Nanobody mutations against a contact-dependent growth inhibition immunity protein

Target, an immunity protein from Sphingomonadaceae: MRHRPLADVGKISFIAAMVAQKTDFGKTLEQLTGLRAGDPSDAPTELVEGILRSWKKPLNDLSNEEICDLVIQHDGYPFVLDLVFPKLETNPLFDGGHYPGDVLSVLIRADPEIWAERPQYKAALQSLYQRALHGSTDDVWGFRDSLGLPESGVQAN

Starting nanobody: QVQLVESGGGLVQAGGSLRLSCAASGFKIRFFTMAWYRQAPGKEREWVAAISPGGRTTRYADSVKGRFTISRDNAKNTVYLQMNSLKPEDTAVYYCNVGPGEFWGYGLDYWGQGTQVTVSA

Modelled complex:
Amino acid sequence: MRHRPLADVGKISFIAAMVAQKTDFGKTLEQLTGLRAGDPSDAPTELVEGILRSWKKPLNDLSNEEICDLVIQHDGYPFVLDLVFPKLETNPLFDGGHYPGDVLSVLIRADPEIWAERPQYKAALQSLYQRALHGSTDDVWGFRDSLGLPESGVQAN
Amino acid sequence: QVQLVESGGGLVQAGGSLRLSCAASGFKIRFFTMAWYRQAPGKEREWVAAISPGGRTTRYADSVKGRFTISRDNAKNTVYLQMNSLKPEDTAVYYCNVGPGEFWGYGLDYWGQGTQVTVSA
Repeated sequence: MRHRPLADVGKISFIAAMVAQKTDFGKTLEQLTGLRAGDPSDAPTELVEGILRSWKKPLNDLSNEEICDLVIQHDGYPFVLDLVFPKLETNPLFDGGHYPGDVLSVLIRADPEIWAERPQYKAALQSLYQRALHGSTDDVWGFRDSLGLPESGVQAN
Repeated sequence: QVQLVESGGGLVQAGGSLRLSCAASGFKIRFFTMAWYRQAPGKEREWVAAISPGGRTTRYADSVKGRFTISRDNAKNTVYLQMNSLKPEDTAVYYCNVGPGEFWGYGLDYWGQGTQVTVSA
């Protein structure tokens, strides 16, 4: 186990009324939460190392794969929602690096607590889900499988 | 200021029970996996239990499975560890910790003073 300094939690008291619902993408997760991630060089796996490095980068600098890994690992909430929802509004099958719709499929299955400070995003899920279902069978295979949905065209289609 | 404050430890006879609490301040635990660790004298700190942000998923080290129950109250920003059927080998300082996402075996770097649990034969 590693010793690290206690993180200061920055107070955003003034912006809580207007800006707390919109993340400054020039900041890191450390800055937004006041928590400090562990040293990536001490991570036990490449996945953990990547997550820890993602905490130390401005959100604007995260790759699609880094964003998806945060979403999948239930990390960076609520701020990661502000990153991914514009992408989902453009394309519900947004590919975070694993398959088309990977991010949306995780959000549909996510712990309800992730929406606590962003309920408008939960409300948008139904529309995004319906838009994703109208993609081609080939394009949505991973998405349907991850949700336990039967294959479209499973009978000779 | 981020703080994690553990309480509820004490001296108990083998077979007894204790309930530990971890009060968090300076951040909202509802967005994080929370975990308990313990450290016996001269030993490395070891993971004990973890709980997902909403409480839907819990995990336990094999040595405590079936005896310990982790829980959380996000409204009170507090995590609990119910410890039943305690054994002398459960004697340790117990710490709570916040983990990145669902990585309960690897925490963010926040440790409090802990709470001492001593189980006598």

The site combines target helices bearing Val48, Leu52, Trp55, Gln73 and Ile114 with loops bearing Leu35, His74, Asp111 and Glu117. At the start, the nanobody's CDR1 reaches from target Leu35 to Glu117, CDR2 meets Asp111, and CDR3 spans Leu35, Val48 and Gln73. Numbering is sequential along each chain, not by an antibody scheme.

Every structure and outcome here is computed, and none is measured in an experiment. All mutations are in the nanobody, and each trial is compared with the parent, the best design up to that point.

Trial 1. What does Phe31Leu + Phe32His do in CDR1? Prediction: affinity increases. Leu31 stays against target Tyr77, Pro78 and Ile114 but no longer reaches Ala116 or Glu117. His32 only grazes target Leu35, whereas Phe32 also packed against Thr33 and Trp55. The salt bridges from nanobody Lys28 and Arg30 disappear, while its Thr33 and Ser52 gain hydrogen bonds to the target's His74 backbone and Asp111, respectively. These bonds may compensate, though the contacts do not clearly explain the gain. Both mutations enter the parent.

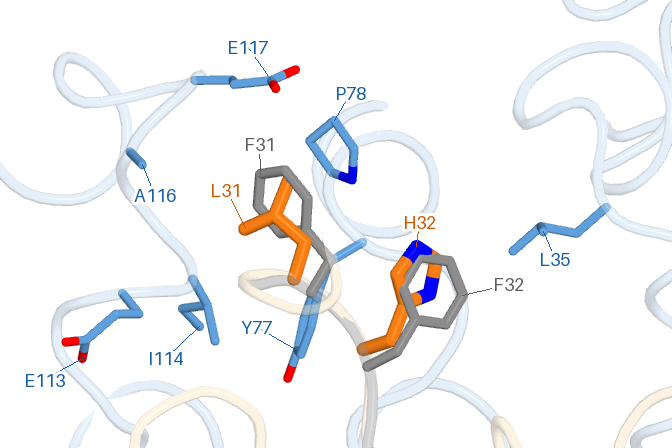
Phe31Leu + Phe32His near target Leu35, Tyr77, Pro78 and Ile114, with old side chains gray, new ones orange and target residues blue. Here and below, any dashes link polar atoms that lie close in one sampled model; a bond that most other predictions lack is treated as absent in the text.

Trial 2. How does the design respond to Thr33Tyr + Thr57Ile, in CDR1 and CDR2? Prediction: affinity decreases sharply. Nanobody Thr33 hydrogen-bonded to the backbone of target His74, and Tyr33 packs against that residue instead. The pose shifts, separating Leu31 from target Tyr77 and Pro100 from target Ile51. Position 57 has no lasting contact either way, so the bulky ring at 33 is the likelier cause.

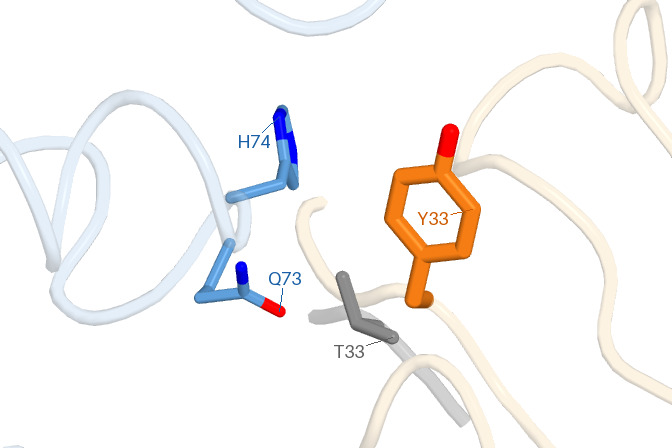
Thr33Tyr beside target Gln73 and His74.

Trial 3. What follows from Gly101Asp + Tyr110Ala in CDR3? Prediction: the pair is severely damaging. The model cannot place this variant reliably. In the parent, Tyr110 lies against target Leu35 and Arg36 and hydrogen-bonds to the Arg36 backbone, which alanine's methyl group could hardly reproduce. Aspartate also adds bulk and charge where Gly101 skims target Gln73. Either change could be responsible.

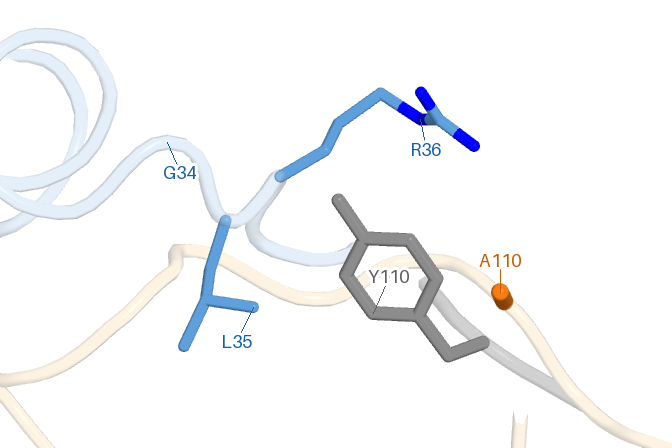
Tyr110Ala laid onto the parent's pose, with target Gly34, Leu35 and Arg36.

Trial 4. Where does Glu102Tyr + Tyr106Val take CDR3? Prediction: affinity decreases. Tyr106 rested on target Val48, while the shorter valine only brushes Leu52. Tyr102 makes glancing contact with target Gln73 and His74, little more than glutamate did. Nanobody Tyr110 also loses its hydrogen bond to target Arg36. Reduced nonpolar coverage at 106 is a plausible explanation.

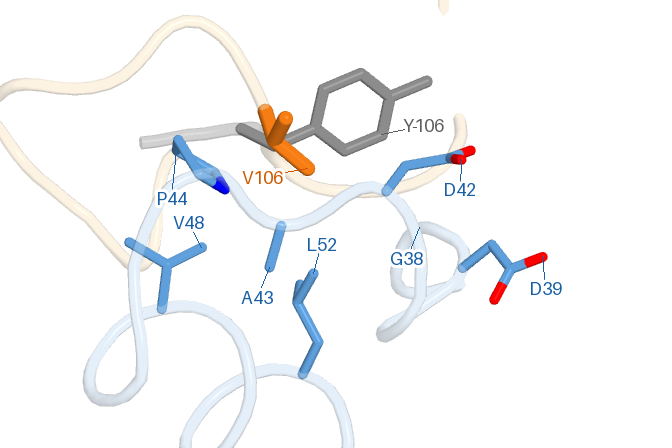
Tyr106Val near target Pro44, Val48 and Leu52.

Trial 5. What happens with Arg30Phe + Thr33Leu + Phe103Met + Gly105Tyr, across CDR1 and CDR3? Prediction: affinity falls steeply. No dependable pose emerges. Phenylalanine removes the positive charge beside target Glu113, and leucine lacks the hydroxyl with which Thr33 can bond to the target's His74 backbone. Positions 103 and 105 have no persistent contact in the parent, though they may influence loop shape. The loss cannot be assigned to one mutation.

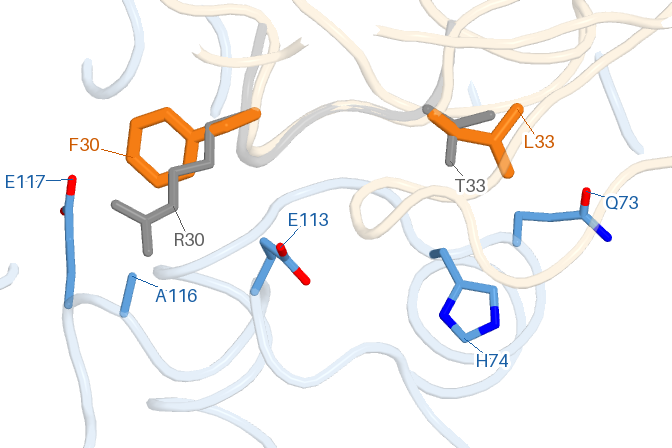
Arg30Phe + Thr33Leu laid onto the parent's pose, near target His74 and Glu113.

Trial 6. How does Leu31Ile + Leu108Lys, in CDR1 and CDR3, fare? Prediction: it is highly damaging. The variant's position on the target is uncertain. Leu108 had covered target Leu35, Arg36, Ala37 and Trp55, so lysine would bring a positive charge to a largely nonpolar patch beside an arginine. Isoleucine branches closer to the backbone than leucine and may fit less well against target Tyr77, Pro78 and Ile114.

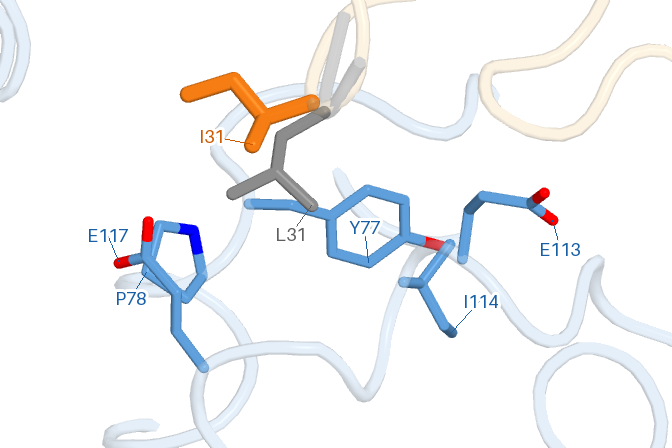
Leu31Ile laid onto the parent's pose, beside target Tyr77, Pro78 and Ile114.

Trial 7. What comes of Pro100Leu + Phe103Tyr in CDR3? Prediction: the combination is advantageous. Proline touched target Ile51, while leucine reaches Leu52 and Trp55, hydrophobic partners suited to its side chain. Nanobody Arg30 regains its salt bridge with target Glu113, although Thr33 loses its bond to target His74. Neither ring at 103 holds a contact, which points to Leu100 without isolating it. Both mutations are carried forward.

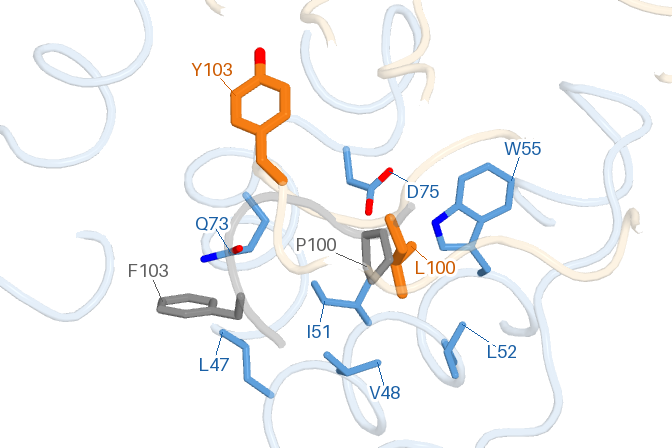
Pro100Leu + Phe103Tyr with target Val48, Ile51, Leu52 and Trp55.

Trial 8. What is the effect of Pro53Ile + Gly54Pro + Arg56Ile in CDR2, joined by Asp109Gly in CDR3? Prediction: affinity decreases greatly. Ile53 packs against target His74 and Tyr77 rather than Glu113. Proline has no backbone NH, and position 54 loses its hydrogen bond to target Asp111. Ile56 gives up arginine's bonds to target Ala110 and Asp111. Gly109 keeps the backbone pairing with target Arg36 but forfeits the salt bridge. Together, these polar losses probably outweigh the new packing.

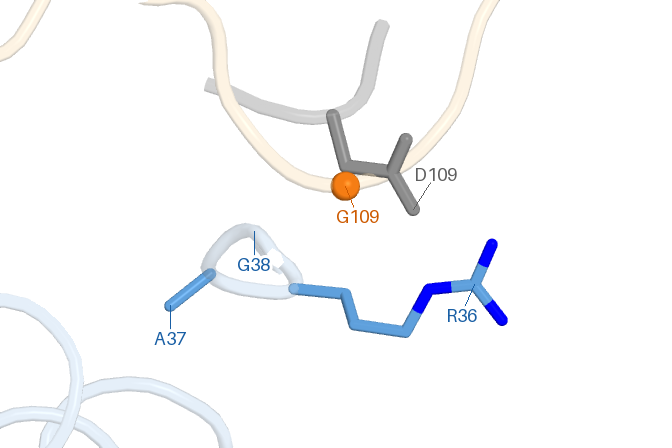
Asp109Gly beside target Arg36, Ala37 and Gly38.

Trial 9. What does Leu31Ile + Gly54Leu do in CDR1 and CDR2? Prediction: it is strongly damaging. The model finds no convincing arrangement. In the parent, Gly54 bonds through its backbone to target Asp111, and leucine might crowd that approach. Ile31 again changes the branching against target Tyr77, Pro78 and Ile114, but as in trial 6, a second mutation obscures its role.

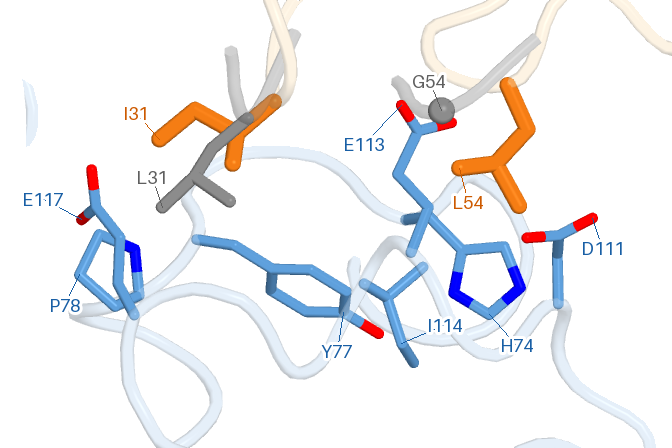
Leu31Ile + Gly54Leu near target Tyr77, Pro78, Asp111 and Ile114.

Trial 10. And Leu31Phe + Glu102Leu + Tyr103His + Gly105Glu, in CDR1 and CDR3? Prediction: affinity increases greatly. The restored Phe31 adds target Ala116 to leucine's contacts, and nanobody Lys28 recovers its salt bridge with target Glu117. Where Glu102 merely brushed target Gln73, Leu102 pairs with it backbone to backbone and packs against it and His74. His103, unlike the tyrosine, engages the target, resting on Val48 and hydrogen-bonding to Gln73. Glu105, like glycine, has no stable partner. Broader CDR1 packing and a better seated CDR3 may share the credit. All four mutations join the parent.

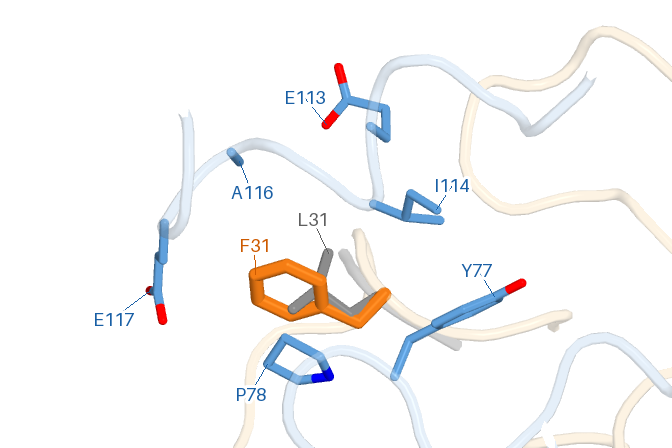
Leu31Phe among target Tyr77, Pro78, Ile114, Ala116 and Glu117.

Trial 11. How does CDR3 respond to Leu100Asp + Leu102Ser? Prediction: affinity drops substantially. No trustworthy pose is found. Leu100 sat against target Ile51 and Leu52, where burying a carboxylate should be costly. Serine could in principle keep the backbone bond to target Gln73, but would offer much less surface than Leu102 to Gln73 and His74.

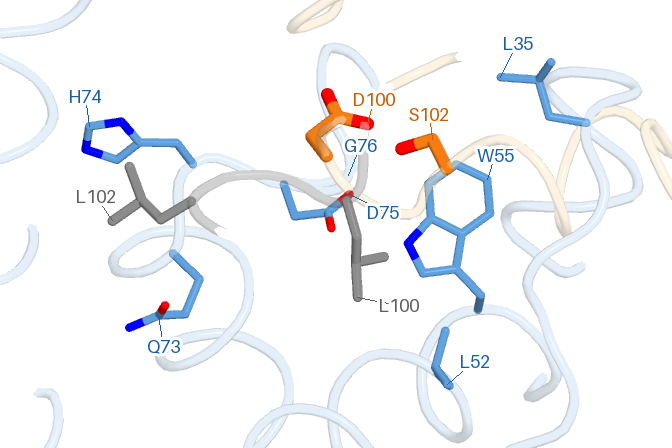
Leu100Asp + Leu102Ser laid onto the parent's pose, near target Leu52, Trp55, Gln73 and His74.

Trial 12. What results from Gly54Glu + Gly101Val, in CDR2 and CDR3? Prediction: the pair is very damaging. Glu54 keeps the backbone bond to target Asp111 and adds packing, but sets its negative charge close to that aspartate. Val101 presses on target Gln73 and His74 in place of glycine's backbone bond to Asp75. Nanobody Leu102 and His103 both lose their hydrogen bonds to Gln73. Charge repulsion and a displaced CDR3 may each contribute.

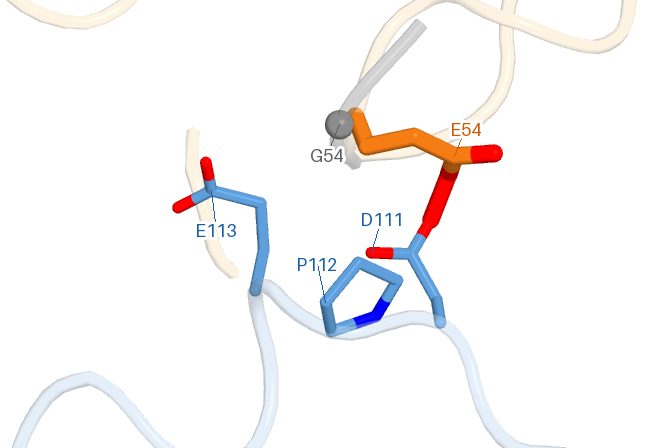
Gly54Glu beside target Asp111, Pro112 and Glu113.

Trial 13. What about Phe31Leu + Gly99Gln + His103Tyr + Leu108Gly, spanning CDR1 and CDR3? Prediction: there is a large decrease in affinity. The complex cannot be modelled with confidence. Leu31 and Tyr103 both appeared in an earlier parent, so suspicion leans toward the other mutations. Glycine at 108 removes the side chain covering target Leu35 and Trp55, while glutamine might distort the loop at 99, where glycine has no regular contact.

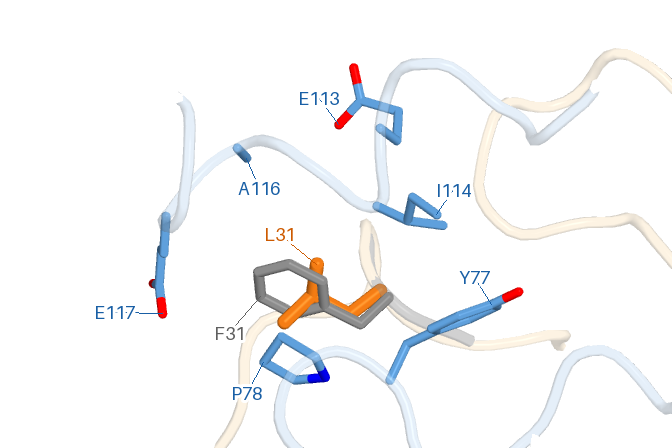
Phe31Leu laid onto the parent's pose, with target Tyr77, Pro78, Ile114 and Ala116.

Trial 14. Where does Lys28Pro + Phe31Ile + Gly101Thr + Tyr106Phe leave CDR1 and CDR3? Prediction: affinity decreases markedly. Pro28 loses lysine's salt bridge to target Glu117. Ile31 retains target Tyr77 and Pro78 but loses Ile114, Ala116 and Glu117. Thr101 bonds to the target's His74 backbone rather than Asp75, and as with Val101, Leu102 loses its backbone pairing with target Gln73. Phe106 keeps target Pro44 and adds Val48, apparently too little to compensate.

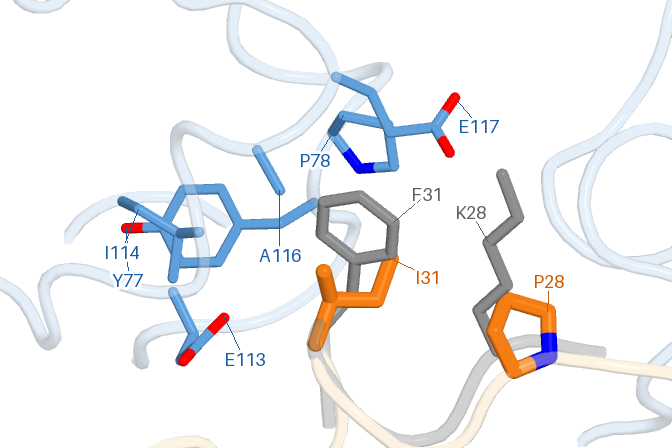
Lys28Pro + Phe31Ile near target Tyr77, Pro78, Ile114 and Glu117.

Trial 15. What does Arg56Gly + His103Tyr do in CDR2 and CDR3? Prediction: it is tolerated, with affinity about unchanged. Gly56 gives up arginine's hydrogen bond to the target's Ala110 backbone and its packing on Pro112. Tyr103 loses histidine's bond to target Gln73 but keeps Val48 and adds Pro44. Neither bond seems essential, though gains may be masking losses. The parent stays as it is.

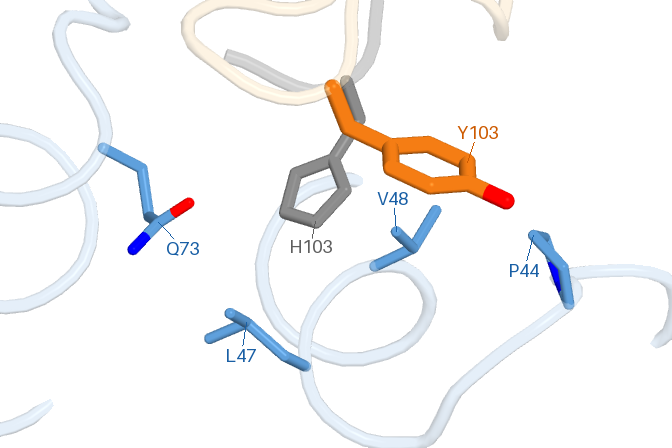
His103Tyr near target Pro44, Val48 and Gln73.

Trial 16. How does Gly26Ser + Leu108Phe, in CDR1 and CDR3, fare? Prediction: affinity is essentially level. Ser26, like glycine, only skims target Thr33. Phe108 keeps leucine's contacts with target Leu35 and Trp55 and extends to Arg36 and Ala37, while nanobody Asp109 loses touch with target Gly38. The patch seems to accept either large hydrophobic side chain. Neither mutation is kept.

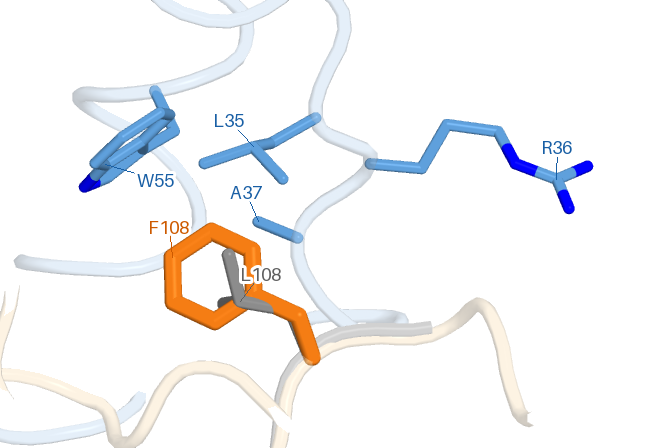
Leu108Phe against target Leu35, Arg36, Ala37 and Trp55.

The best design comes from trial 10, with a confidently modelled interface and much higher predicted affinity than the start. It carries Phe32His + Pro100Leu + Glu102Leu + Phe103His + Gly105Glu, with position 31 back at phenylalanine.

Final nanobody: QVQLVESGGGLVQAGGSLRLSCAASGFKIRFHTMAWYRQAPGKEREWVAAISPGGRTTRYADSVKGRFTISRDNAKNTVYLQMNSLKPEDTAVYYCNVGLGLHWEYGLDYWGQGTQVTVSA

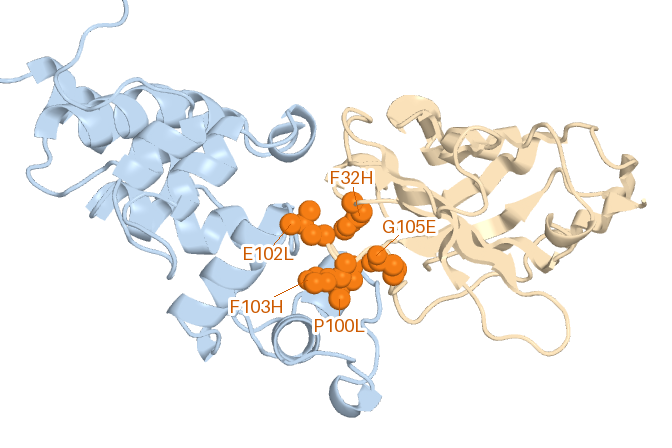
The whole final complex, with the target pale blue, the nanobody pale orange and side chains that differ from the start as orange spheres.

What does this target want from a binder? Because mutations came in groups, each preference is an inference. The predictions favor hydrophobic side chains at the main packing positions: Phe31 against target Tyr77, Pro78 and Ile114, Leu100 against Ile51 and Leu52, Leu102 against Gln73 and His74, and leucine or phenylalanine at 108 over Leu35 and Trp55. They also favor rings at 103 and 106, near target Val48 and Pro44.

Around this packing, they favor positive Lys28 and Arg30 opposite target Glu117 and Glu113, and Asp109 beside target Arg36. Glycines at 54 and 101 appear to suit the backbone bonds to target Asp111 and Asp75, while Arg56 looks more dispensable.

The predictions argue against charge at 100 or 108, an acid beside target Asp111, isoleucine at 31, bulk at 33, and trimming the side chains at 106, 108 or 110. Added packing is unlikely to raise predicted affinity if it costs the backbone pairing between nanobody Leu102 and target Gln73.